Picture the surface first. The target, a DUF7683 domain-containing protein from Chitinophagaceae, offers the binder a mixed patch: greasy leucines on a helix, a loop rich in proline and tyrosine, the edge of a strand with two glycines, and several acidic residues around them. The binder is a nanobody, a single antibody domain that reaches its target mainly through three loops, CDR1, CDR2 and CDR3. Structures and outcomes alike are computed: each complex is predicted, and its effect is judged at the modelled interface, so nothing here is measured and real binding remains unknown.

Target sequence: MGSKNLLDKLERVERTINIYRLSDDELIDEVNIDSISFESLTKIVPPPAEDPLLYDGYRLNAEQLKELNSQVDNKIDLRFDLFYYILVCGGVYNW

Starting nanobody sequence: QVQLVESGGGLVQAGGSLRLSCAASGFTLSKYPVWWYRQAPGKEREWVAAIYHDGSRTWYADSVKGRFTISRDNAKNTVYLQMNSLKPEDTAVYYCNVKVPLRGGNTEDYWGQGTQVTVSA

In silico complex, binder last:
């Protein structure tokens, strides 16, 4: 019988910078960056051909993070000696 | 029910052409980029081409550039792969694919059943 699926229920995406501790990979924080337009985001994090909408996770370098920080009100504390940062996409679904 | 159905495969001589279709039902395909992949016997599935949700951008693997063209007709809820100048190494099952984002940077893939393309020398 018809299975539930997500394709007919996806309403929008939300994007965050997820902050992980280097020593044990624990997720420390999620900082919402939806205030940055997708167009601006793709200039900072160019999408590969296999993921044109940046749905996968992407580890960010210092230059990318500094540029993202220049565009958000909620500044991300950059401690590369302690943390790594991943651009993450999550789906918002209309059940 | 949500479904992707590939069609248009077949047997063709080298140098020939085929047009594959990927028809979606149960959801609006124009919300999503679409990928074509192929898998030859004994090999890993490989990416072939992609098209943006509105058709404004296309991407191709190096092995097919200049020979294959991906397009979409959103009114028909369908994506196409026009394959010209076919070579025996293009022989494979061709799949269309749509992805949705989950949480934490994960995605869920939706695949069609595949359509066989066989290119004889």
């Amino acid at each position: 019988m018809g299975s539930k699926n997500l394709l007919d229920k996806l309403e929008r995406v939300e994007r965050t910078i997820n902050i992980y501790r280097l020593s044990d990979d624990e997720l420390i924080d999620e900082v919402n960056i939806d205030s940055i337009s997708f167009e601006s985001l793709t200039k900072i994090v160019p999408p590969p051909a296999e993921d044109p909408l940046l749905y996968d996770g992407y580890r960010l370098n210092a230059e990318q993070l500094k540029e993202l920080n220049s565009q958000v009100d909620n500044k991300i504390d950059l401690r590369f000696d302690l943390f790594y940062y991943i651009l993450v996409c999550g789906g918002v679904y209309n059940w | 029910q949500v479904q992707l159905v590939e069609s248009g495969g077949g047997l063709v001589q080298a140098g020939g052409s085929l047009r594959l279709s990927c028809a979606a039902s149960g959801f609006t395909l124009s919300k999503y980029p679409v990928w074509w992949y192929r898998q030859a016997p004994g090999k890993e599935r490989e990416w072939v081409a992609a098209i943006y949700h509105d058709g404004s951008r296309t991407w191709y693997a190096d092995s097919v550039k200049g020979r294959f063209t991906i397009s979409r007709d959103n009114a028909k809820n369908t994506v196409y792969l026009q394959m010209n100048s076919l070579k025996p190494e293009d022989t494979a099952v061709y799949y269309c694919n749509v992805k949705v984002p989950l949480r934490g940077g994960n995605t869920e893939d939706y695949w069609g059943q595949g359509t066989q393309v066989t290119v004889s020398a």

Residue numbers simply count along each chain as shown, not by an antibody numbering scheme.

In the starting design, the binder's CDR3 lies across much of the patch. Its Val98 and Val100 meet the target's helix leucines, while Pro101 sits among the target's Leu10, Tyr55, Cys89, Gly90 and Gly91. CDR1 approaches the helix and the nearby loop, and Tyr52 and Trp59 of CDR2 cover the target's Pro52. This design is the first current lead, and each variant is compared with whichever lead stands at that point.

## Variant 1: positions 99 and 108

Both positions are in CDR3. What happens with methionine in place of Lys99 and phenylalanine in place of Glu108?

Prediction: affinity is about level, so the starting design remains the current lead. Lys99 and Glu108 only graze the target's Tyr55 and Leu6; Met99 and Phe108 rest firmly against those same residues. Elsewhere, the binder's Phe27 loses the target's Asp8. The likely lesson is that added greasy contact need not raise predicted affinity.

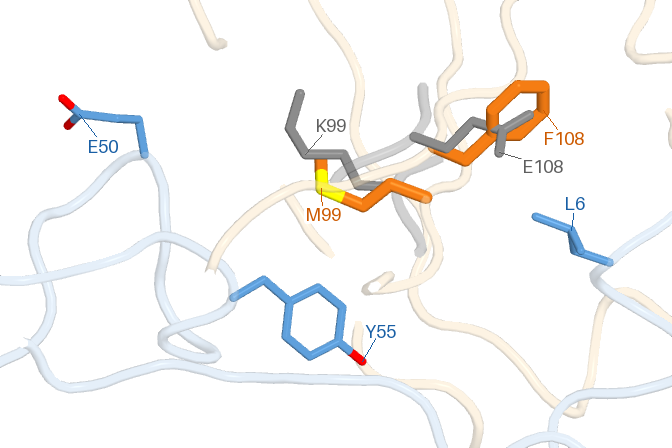
Methionine in place of Lys99 and phenylalanine in place of Glu108, with the old side chains gray, the new ones orange, and the target's Leu6, Glu50 and Tyr55 blue. Only one of the repeated predictions is pictured each time, with dashes for its possible hydrogen bonds; a bond that most other predictions lack is treated as absent in the text.

## Variant 2: positions 52 and 100

Now one mutation in CDR2 and one in CDR3: aspartate in place of Tyr52, and alanine in place of Val100. Both side chains shrink. Does the interface suffer?

Prediction: affinity is far higher, and this variant becomes the current lead. Tyr52 covers the target's Pro52 and Leu53, whereas Asp52 just brushes Leu53. Ala100 keeps the target's Leu6 but gives up Leu7. Meanwhile CDR1 gains hydrogen bonds: the backbones of Gly26 and Thr28 bond to the target's Asn5 and Asp8, and the Lys31 side chain bonds to the backbone of Asp8. These new bonds may outweigh the lost packing, but the two mutations cannot be separated.

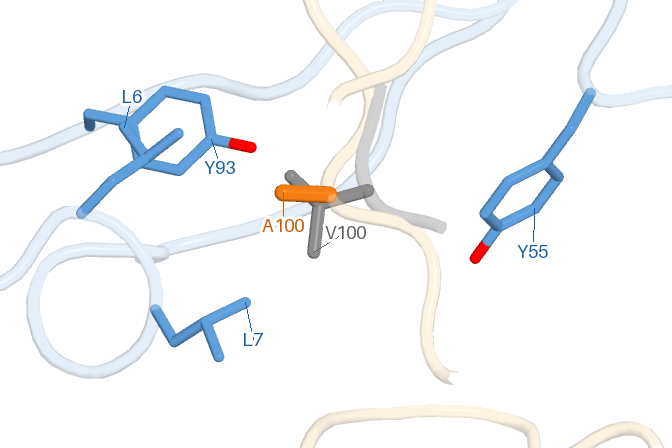
Alanine in place of Val100, near the target's Leu6, Leu7, Tyr55 and Tyr93.

## Variant 3: positions 33 and 110

Take alanine in place of Pro33 in CDR1, with tryptophan in place of Tyr110 in CDR3. One side chain gets smaller, the other larger. Which way does the balance tip?

Prediction: this variant is expected to bind better, by a plain margin, and it is the new current lead. Ala33 has only light contact with the target's Leu53 and Tyr55, which Pro33 covers more fully. Trp110 stays against the target's Leu7, just as Tyr110 does. The CDR1 hydrogen bonds gained in the previous variant disappear, but the binder's Lys31 now forms a salt bridge with the target's Glu11. That pairing of opposite charges may help; neither mutation can be credited alone.

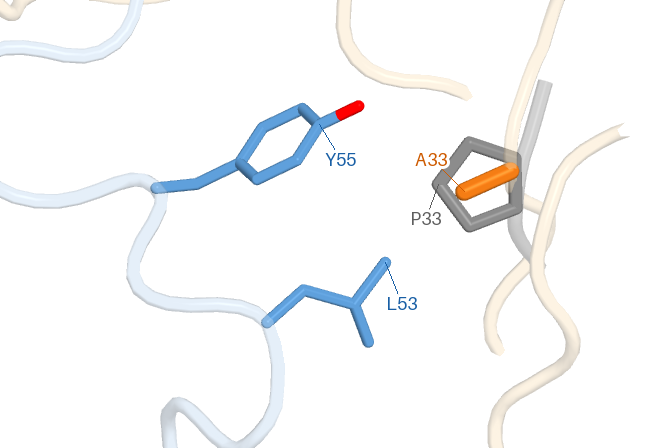
Alanine in place of Pro33, near the target's Leu53 and Tyr55.

## Variant 4: positions 32 and 105

What if CDR1 takes arginine in place of Tyr32, while CDR3 takes lysine in place of Gly105?

Prediction: affinity is far lower, and the current lead stays. Arg32 looks well placed: it keeps the hydrogen bond to the backbone of the target's Leu7, adds one to that of Leu10, and still lies against both leucines. Lys105 loses the light contacts Gly105 has with a stretch from the target's Tyr55 to Cys89, and Ala100 loses Leu6. One plausible cost is bringing two more positive charges to largely uncharged surroundings, though the contacts do not settle it.

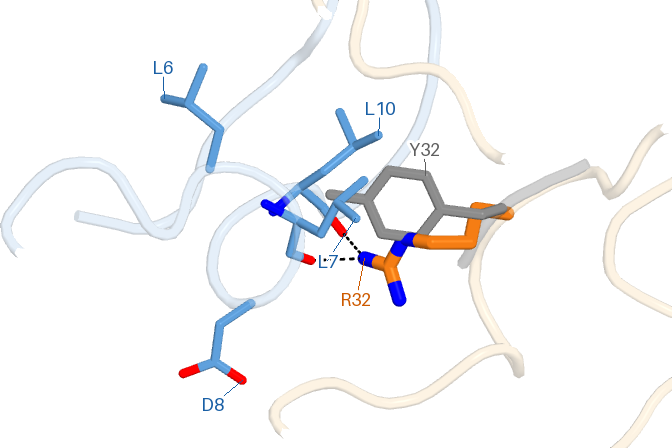
Arginine in place of Tyr32, near the target's Leu6, Leu7, Asp8 and Leu10.

## Variant 5: positions 103 and 110

Staying within CDR3, consider serine in place of Arg103 and tyrosine in place of Trp110. How much does the interface notice?

Prediction: affinity hardly changes, and the current lead is kept. In that lead, Arg103 makes a salt bridge with the target's Glu30; Ser103 has no lasting contact. Tyr110 still rests on the target's Leu7, as Trp110 does. The salt bridge therefore seems to contribute little, unless the change at 110 makes up for its loss.

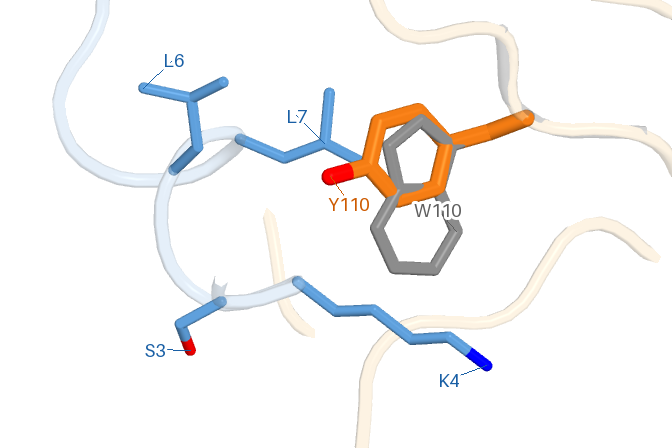
Tyrosine in place of Trp110, near the target's Ser3, Lys4, Leu6 and Leu7.

## Variant 6: positions 27 and 108

Can two tyrosines serve here, one in place of Phe27 in CDR1 and the other in place of Glu108 in CDR3?

Prediction: this variant is expected to bind worse, and the lead does not change. The contacts give little warning. Tyr27 still sits on the target's Leu7, Tyr108 still meets Leu6, and the binder's Lys31 even gains Leu10. Tyrosine's extra polar group may suit the greasy leucine less well than plain phenylalanine, but that is only an inference.

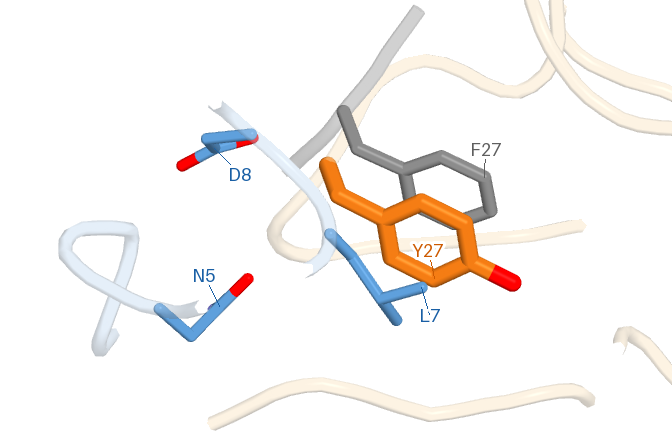
Tyrosine in place of Phe27, near the target's Asn5, Leu7 and Asp8.

## Variant 7: positions 27 and 101

Next, leucine in place of Phe27 in CDR1, together with methionine in place of Pro101 in CDR3. Both newcomers are greasy. Is that enough?

Prediction: affinity is far lower, so the current lead holds. In the lead, Phe27 covers the target's Leu7, while Pro101 lies on Cys89, Gly90 and Gly91 and its backbone bonds to Tyr93. For the variant, neither new side chain can be placed reliably, so its contacts cannot be read. Greasiness alone does not appear to be sufficient, but the share of each mutation is unknown.

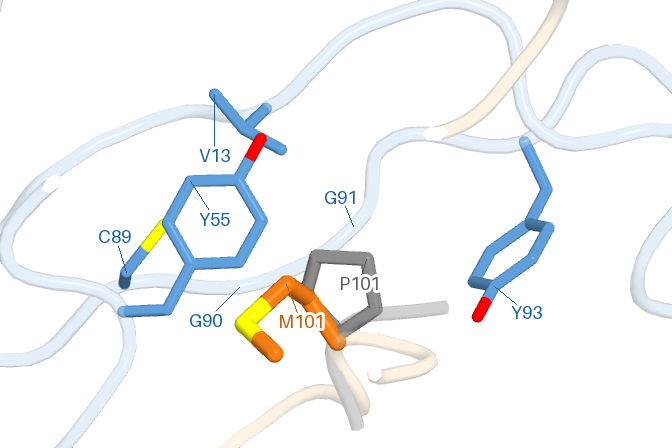
Methionine in place of Pro101, near the target's Val13, Tyr55, Cys89, Gly90, Gly91 and Tyr93.

## Variant 8: positions 32 and 59

Consider two ring-for-ring exchanges: histidine in place of Tyr32 in CDR1 and phenylalanine in place of Trp59 in CDR2. Do smaller rings do the job?

Prediction: affinity is higher, plainly so, and this variant becomes the current lead. His32 preserves everything Tyr32 does, bonding to the backbone of the target's Leu7 and resting on Leu7 and Leu10. Phe59 keeps the target's Pro52 and Leu53 but releases Phe38. Around them, the binder's Phe27 regains Asp8, Trp47 gains Glu50 and Pro101 gains Val13. Smaller rings may let the neighbors settle closer, though the two mutations act together.

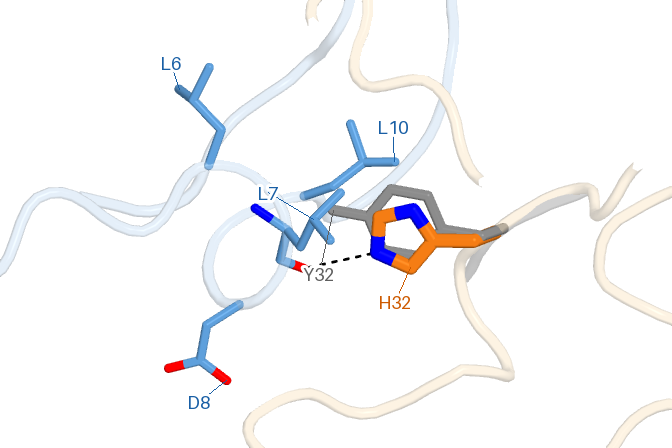
Histidine in place of Tyr32, near the target's Leu6, Leu7, Asp8 and Leu10.

## Variant 9: positions 28 and 110

What follows from lysine in place of Thr28 in CDR1, with tyrosine in place of Trp110 in CDR3?

Prediction: affinity stays roughly where it is, and so does the lead. Thr28 has only a faint contact with the target's Asp8, and Lys28 has no stable one. Tyr110 keeps Leu7, adds Asn5, and bonds through its side chain to the backbone of Leu6. Either aromatic residue seems able to cover this leucine surface.

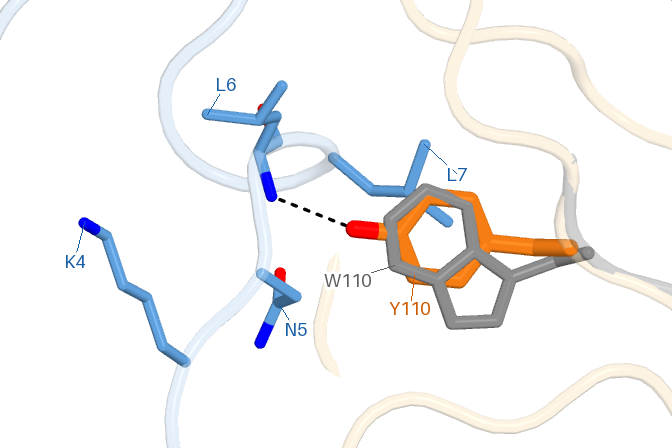
Tyrosine in place of Trp110, near the target's Lys4, Asn5, Leu6 and Leu7.

## Variant 10: positions 27 and 105

Suppose CDR1 carries tyrosine in place of Phe27 and CDR3 carries lysine in place of Gly105. What should we expect?

Prediction: the variant is predicted to bind worse, leaving the lead in place. Tyr27 retains both of Phe27's partners, the target's Leu7 and Asp8. Lys105 finds no steady partner, while Gly105 lightly touches several residues between Tyr55 and Cys89. Lysine's bulk may fit poorly where glycine sits close, but Tyr27 could share the cost.

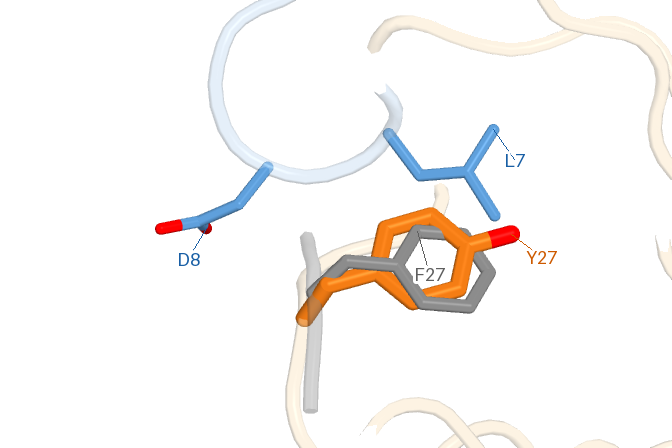
Tyrosine in place of Phe27, near the target's Leu7 and Asp8.

## Variant 11: positions 26 and 51

Here are two modest changes: serine in place of Gly26 in CDR1, and valine in place of Ile51 in CDR2. Does the interface register them?

Prediction: there is no real change in affinity, and the lead stands. Gly26 lightly touches the target's Asn5 and Asp8; Ser26 touches only Asp8. Ile51 and Val51 alike have just a faint contact with Leu53. Positions with so little contact probably have little to lose.

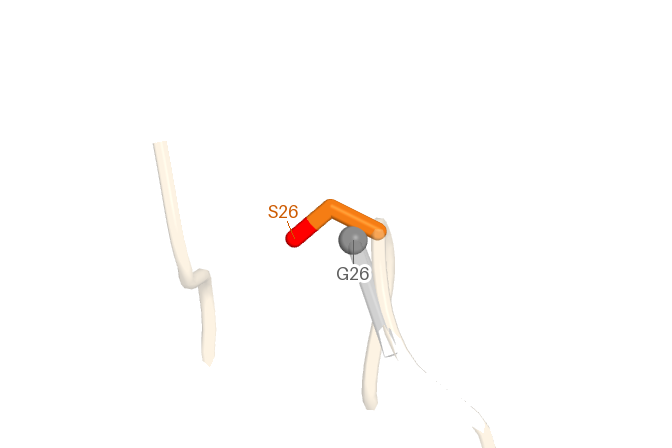
Serine in place of Gly26, with no target residue close enough to be drawn.

## Variant 12: positions 32 and 101

Can methionine in place of His32 in CDR1 and glutamine in place of Pro101 in CDR3 hold the same ground?

Prediction: affinity drops by a large margin, and the lead is unchanged. Met32 still covers the target's Leu7 and Leu10 but, having no suitable polar group, loses the bond to Leu7's backbone. Gln101 keeps most of Pro101's packing and even gains hydrogen bonds, to the backbones of Tyr55, Cys89 and Gly91. More bonds do not mean higher predicted affinity here, and which mutation costs more is unclear.

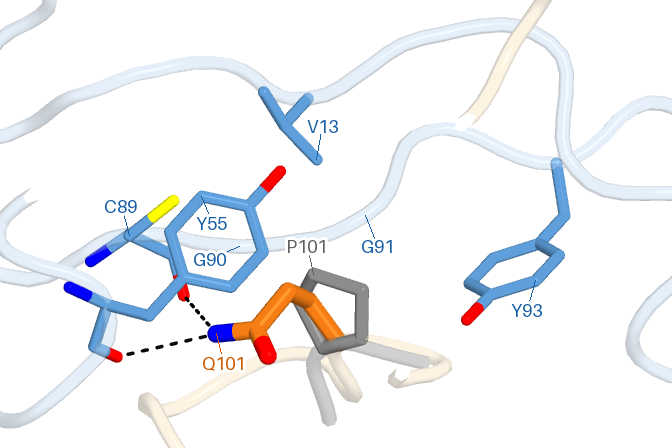
Glutamine in place of Pro101, near the target's Val13, Tyr55, Cys89, Gly90, Gly91 and Tyr93.

## Variant 13: positions 31 and 101

How does the interface respond to glutamine in place of Lys31 in CDR1 and alanine in place of Pro101 in CDR3?

Prediction: affinity is lower, and the lead remains. Gln31 is uncharged, so the salt bridge from Lys31 to the target's Glu11 is gone; it leans on Leu10 instead. Ala101 holds on to Cys89 and Gly90 but loses its packing against Val13, Tyr55 and Gly91, even as its backbone gains a bond with Gly91. Lost charge pairing and lost surface are both reasonable suspects.

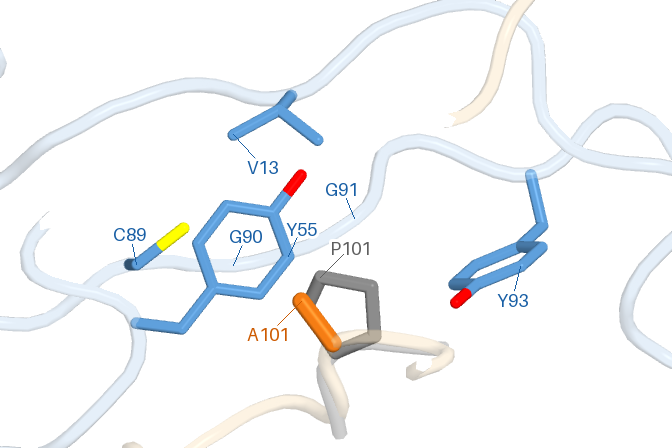
Alanine in place of Pro101, near the target's Val13, Tyr55, Cys89, Gly90, Gly91 and Tyr93.

## Variant 14: positions 101 and 104

CDR3 now receives two charges: arginine in place of Pro101 and aspartate in place of Gly104. Can the target accommodate them?

Prediction: affinity is far lower, and the lead is retained. Arg101 bonds to the backbones of the target's Tyr55, Cys89 and Gly91 and keeps the backbone bond to Tyr93, yet loses its packing on Val13, Cys89 and Gly91. Asp104 keeps only a light touch on Tyr20. A large charged side chain probably suits this compact, mostly uncharged spot poorly.

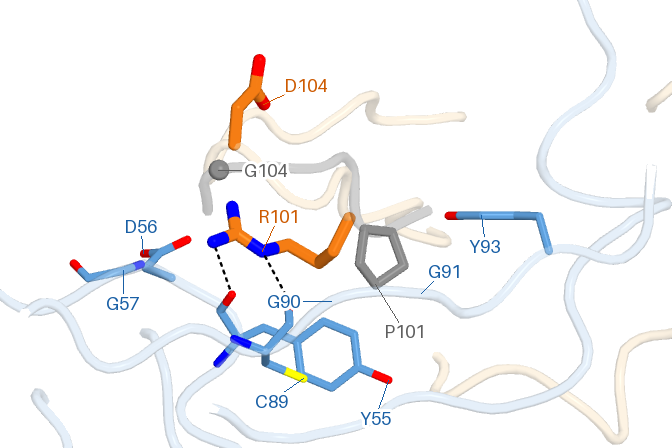
Arginine in place of Pro101 and aspartate in place of Gly104, near the target's Tyr55, Asp56, Gly57, Cys89, Gly90, Gly91 and Tyr93.

## Variant 15: positions 31 and 57

What if two positive charges go, with methionine in place of Lys31 in CDR1 and valine in place of Arg57 in CDR2?

Prediction: the variant is predicted to bind far worse, so the lead stays. Lys31 pairs with the target's Glu11, and Arg57 pairs with Glu39 while lying on Phe38. Met31 makes only slight contact with Leu10 and Glu11, and Val57 has no lasting contact. Losing both opposite-charge pairs is the likely reason, although their separate shares are unknown.

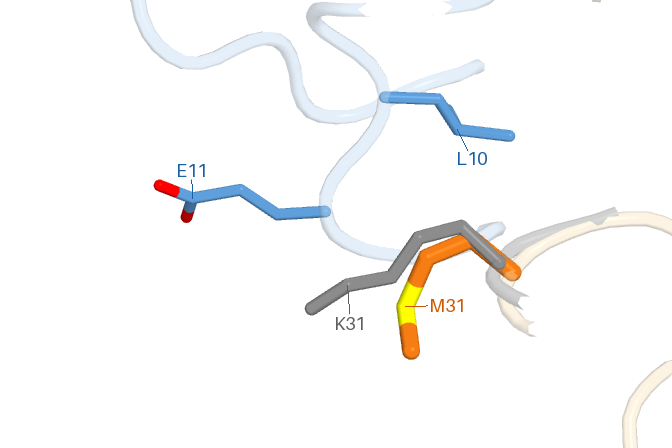
Methionine in place of Lys31, near the target's Leu10 and Glu11.

## Variant 16: positions 26 and 101

Arginine returns in place of Pro101 in CDR3, this time beside leucine in place of Gly26 in CDR1. Does the new company matter?

Prediction: affinity is again far lower, and the lead does not move. Neither Leu26 nor Arg101 can be placed with confidence, so there are no new contacts to interpret. What the lead stands to lose is clear: Pro101's broad packing on the target and its backbone bond to Tyr93.

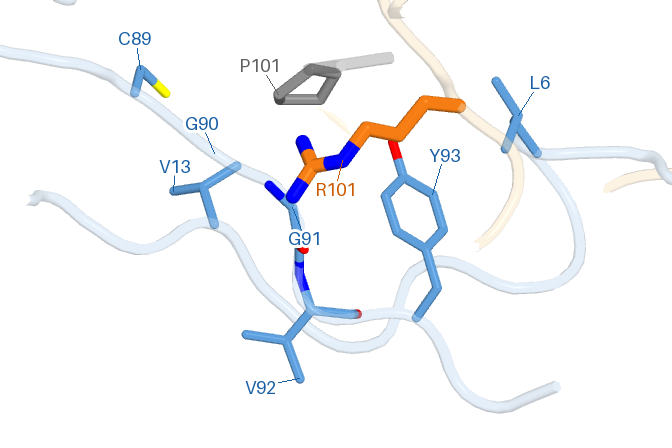
Arginine in place of Pro101, laid onto the earlier design's pose near the target's Leu6, Val13, Cys89, Gly90, Gly91, Val92 and Tyr93.

## Variant 17: positions 28 and 51

Would isoleucine in place of Thr28 in CDR1 and threonine in place of Ile51 in CDR2 make a difference?

Prediction: affinity is essentially unchanged, and the lead carries on. Ile28 gives up Thr28's faint contact with the target's Asp8, while Thr51 keeps the slight touch on Leu53. Both positions lie at the margin of the contact, which probably explains their tolerance.

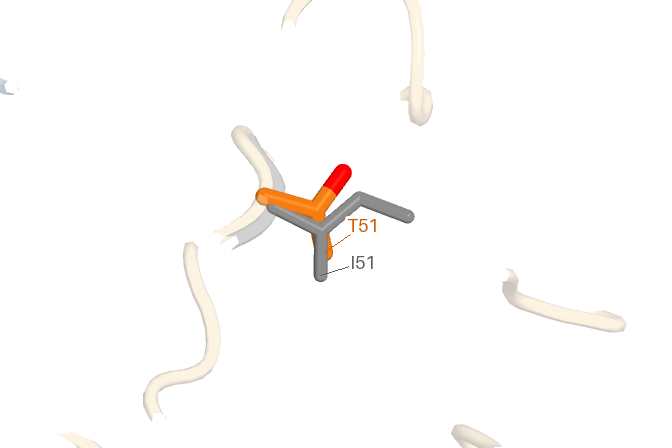
Threonine in place of Ile51, with no target residue close enough to be drawn.

## Variant 18: positions 27 and 105

Finally, asparagine stands in place of Phe27 in CDR1, and methionine in place of Gly105 in CDR3. What does the model make of the pair?

Prediction: affinity is lower, and the lead is kept. Asn27, small and polar, has no steady contact where Phe27 covers the target's Leu7 and Asp8. Met105 does gain packing, on Gly57 and Ile86. That gain evidently does not compensate, and the loss of the aromatic ring is a likely contributor.

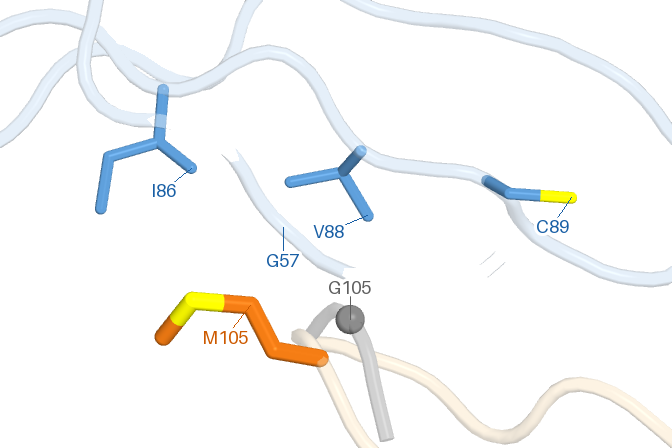
Methionine in place of Gly105, near the target's Gly57, Ile86, Val88 and Cys89.

## What this target wants from a binder

The overall best design is the lead set by histidine in place of Tyr32 with phenylalanine in place of Trp59. It also carries Asp52, Ala100, Ala33 and Trp110, and its predicted affinity is far higher than the starting design's.

Final nanobody sequence: QVQLVESGGGLVQAGGSLRLSCAASGFTLSKHAVWWYRQAPGKEREWVAAIDHDGSRTFYADSVKGRFTISRDNAKNTVYLQMNSLKPEDTAVYYCNVKAPLRGGNTEDWWGQGTQVTVSA

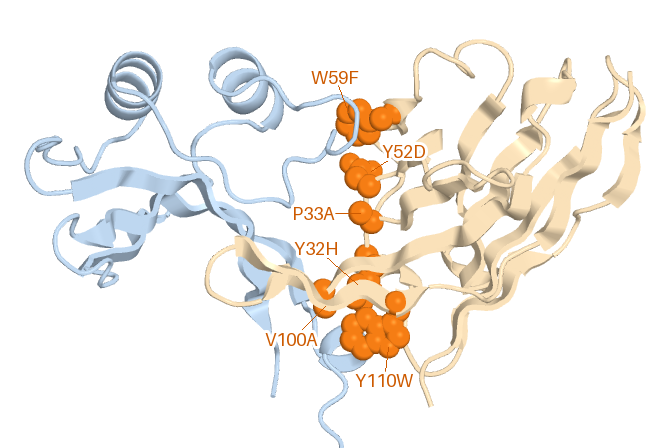
The whole final complex, with the target pale blue, the binder pale orange, and the side chains that differ from the start shown as orange spheres.

The predictions favor a compact proline at binder position 101, against the target's Val13, Tyr55 and the Cys89 to Gly91 strand. Methionine, glutamine, alanine and arginine all appear in variants with lower predicted affinity, even when hydrogen bonds are gained. Each came with a second mutation, so the pattern is stronger than any single case.

At position 27, phenylalanine is favored over the target's Leu7; tyrosine, leucine and asparagine all sit in weaker predicted variants, again with partners. Position 32 seems to want a modest ring that can also bond to Leu7's backbone. Histidine and tyrosine fit that description, while arginine and methionine appear in much weaker variants. Position 110 accepts tryptophan or tyrosine, and phenylalanine at 59 serves well against Pro52 and Leu53.

Positive charge is favored at positions 31 and 57, facing the target's Glu11 and Glu39, though Arg57 was changed only once, alongside Lys31. Not every salt bridge matters as much: Arg103 gives way to serine with little predicted effect.

Small residues look best at some close positions. Gly105 is worth keeping, since lysine and methionine there occur only in weaker variants, and Ala33, Asp52 and Ala100 all belong to the final design, though none was tested alone. Positions 28 and 51 tolerate change and offer little leverage. Above all, the predictions advise against counting contacts: what seems to matter is keeping the right shape and charge in the right place.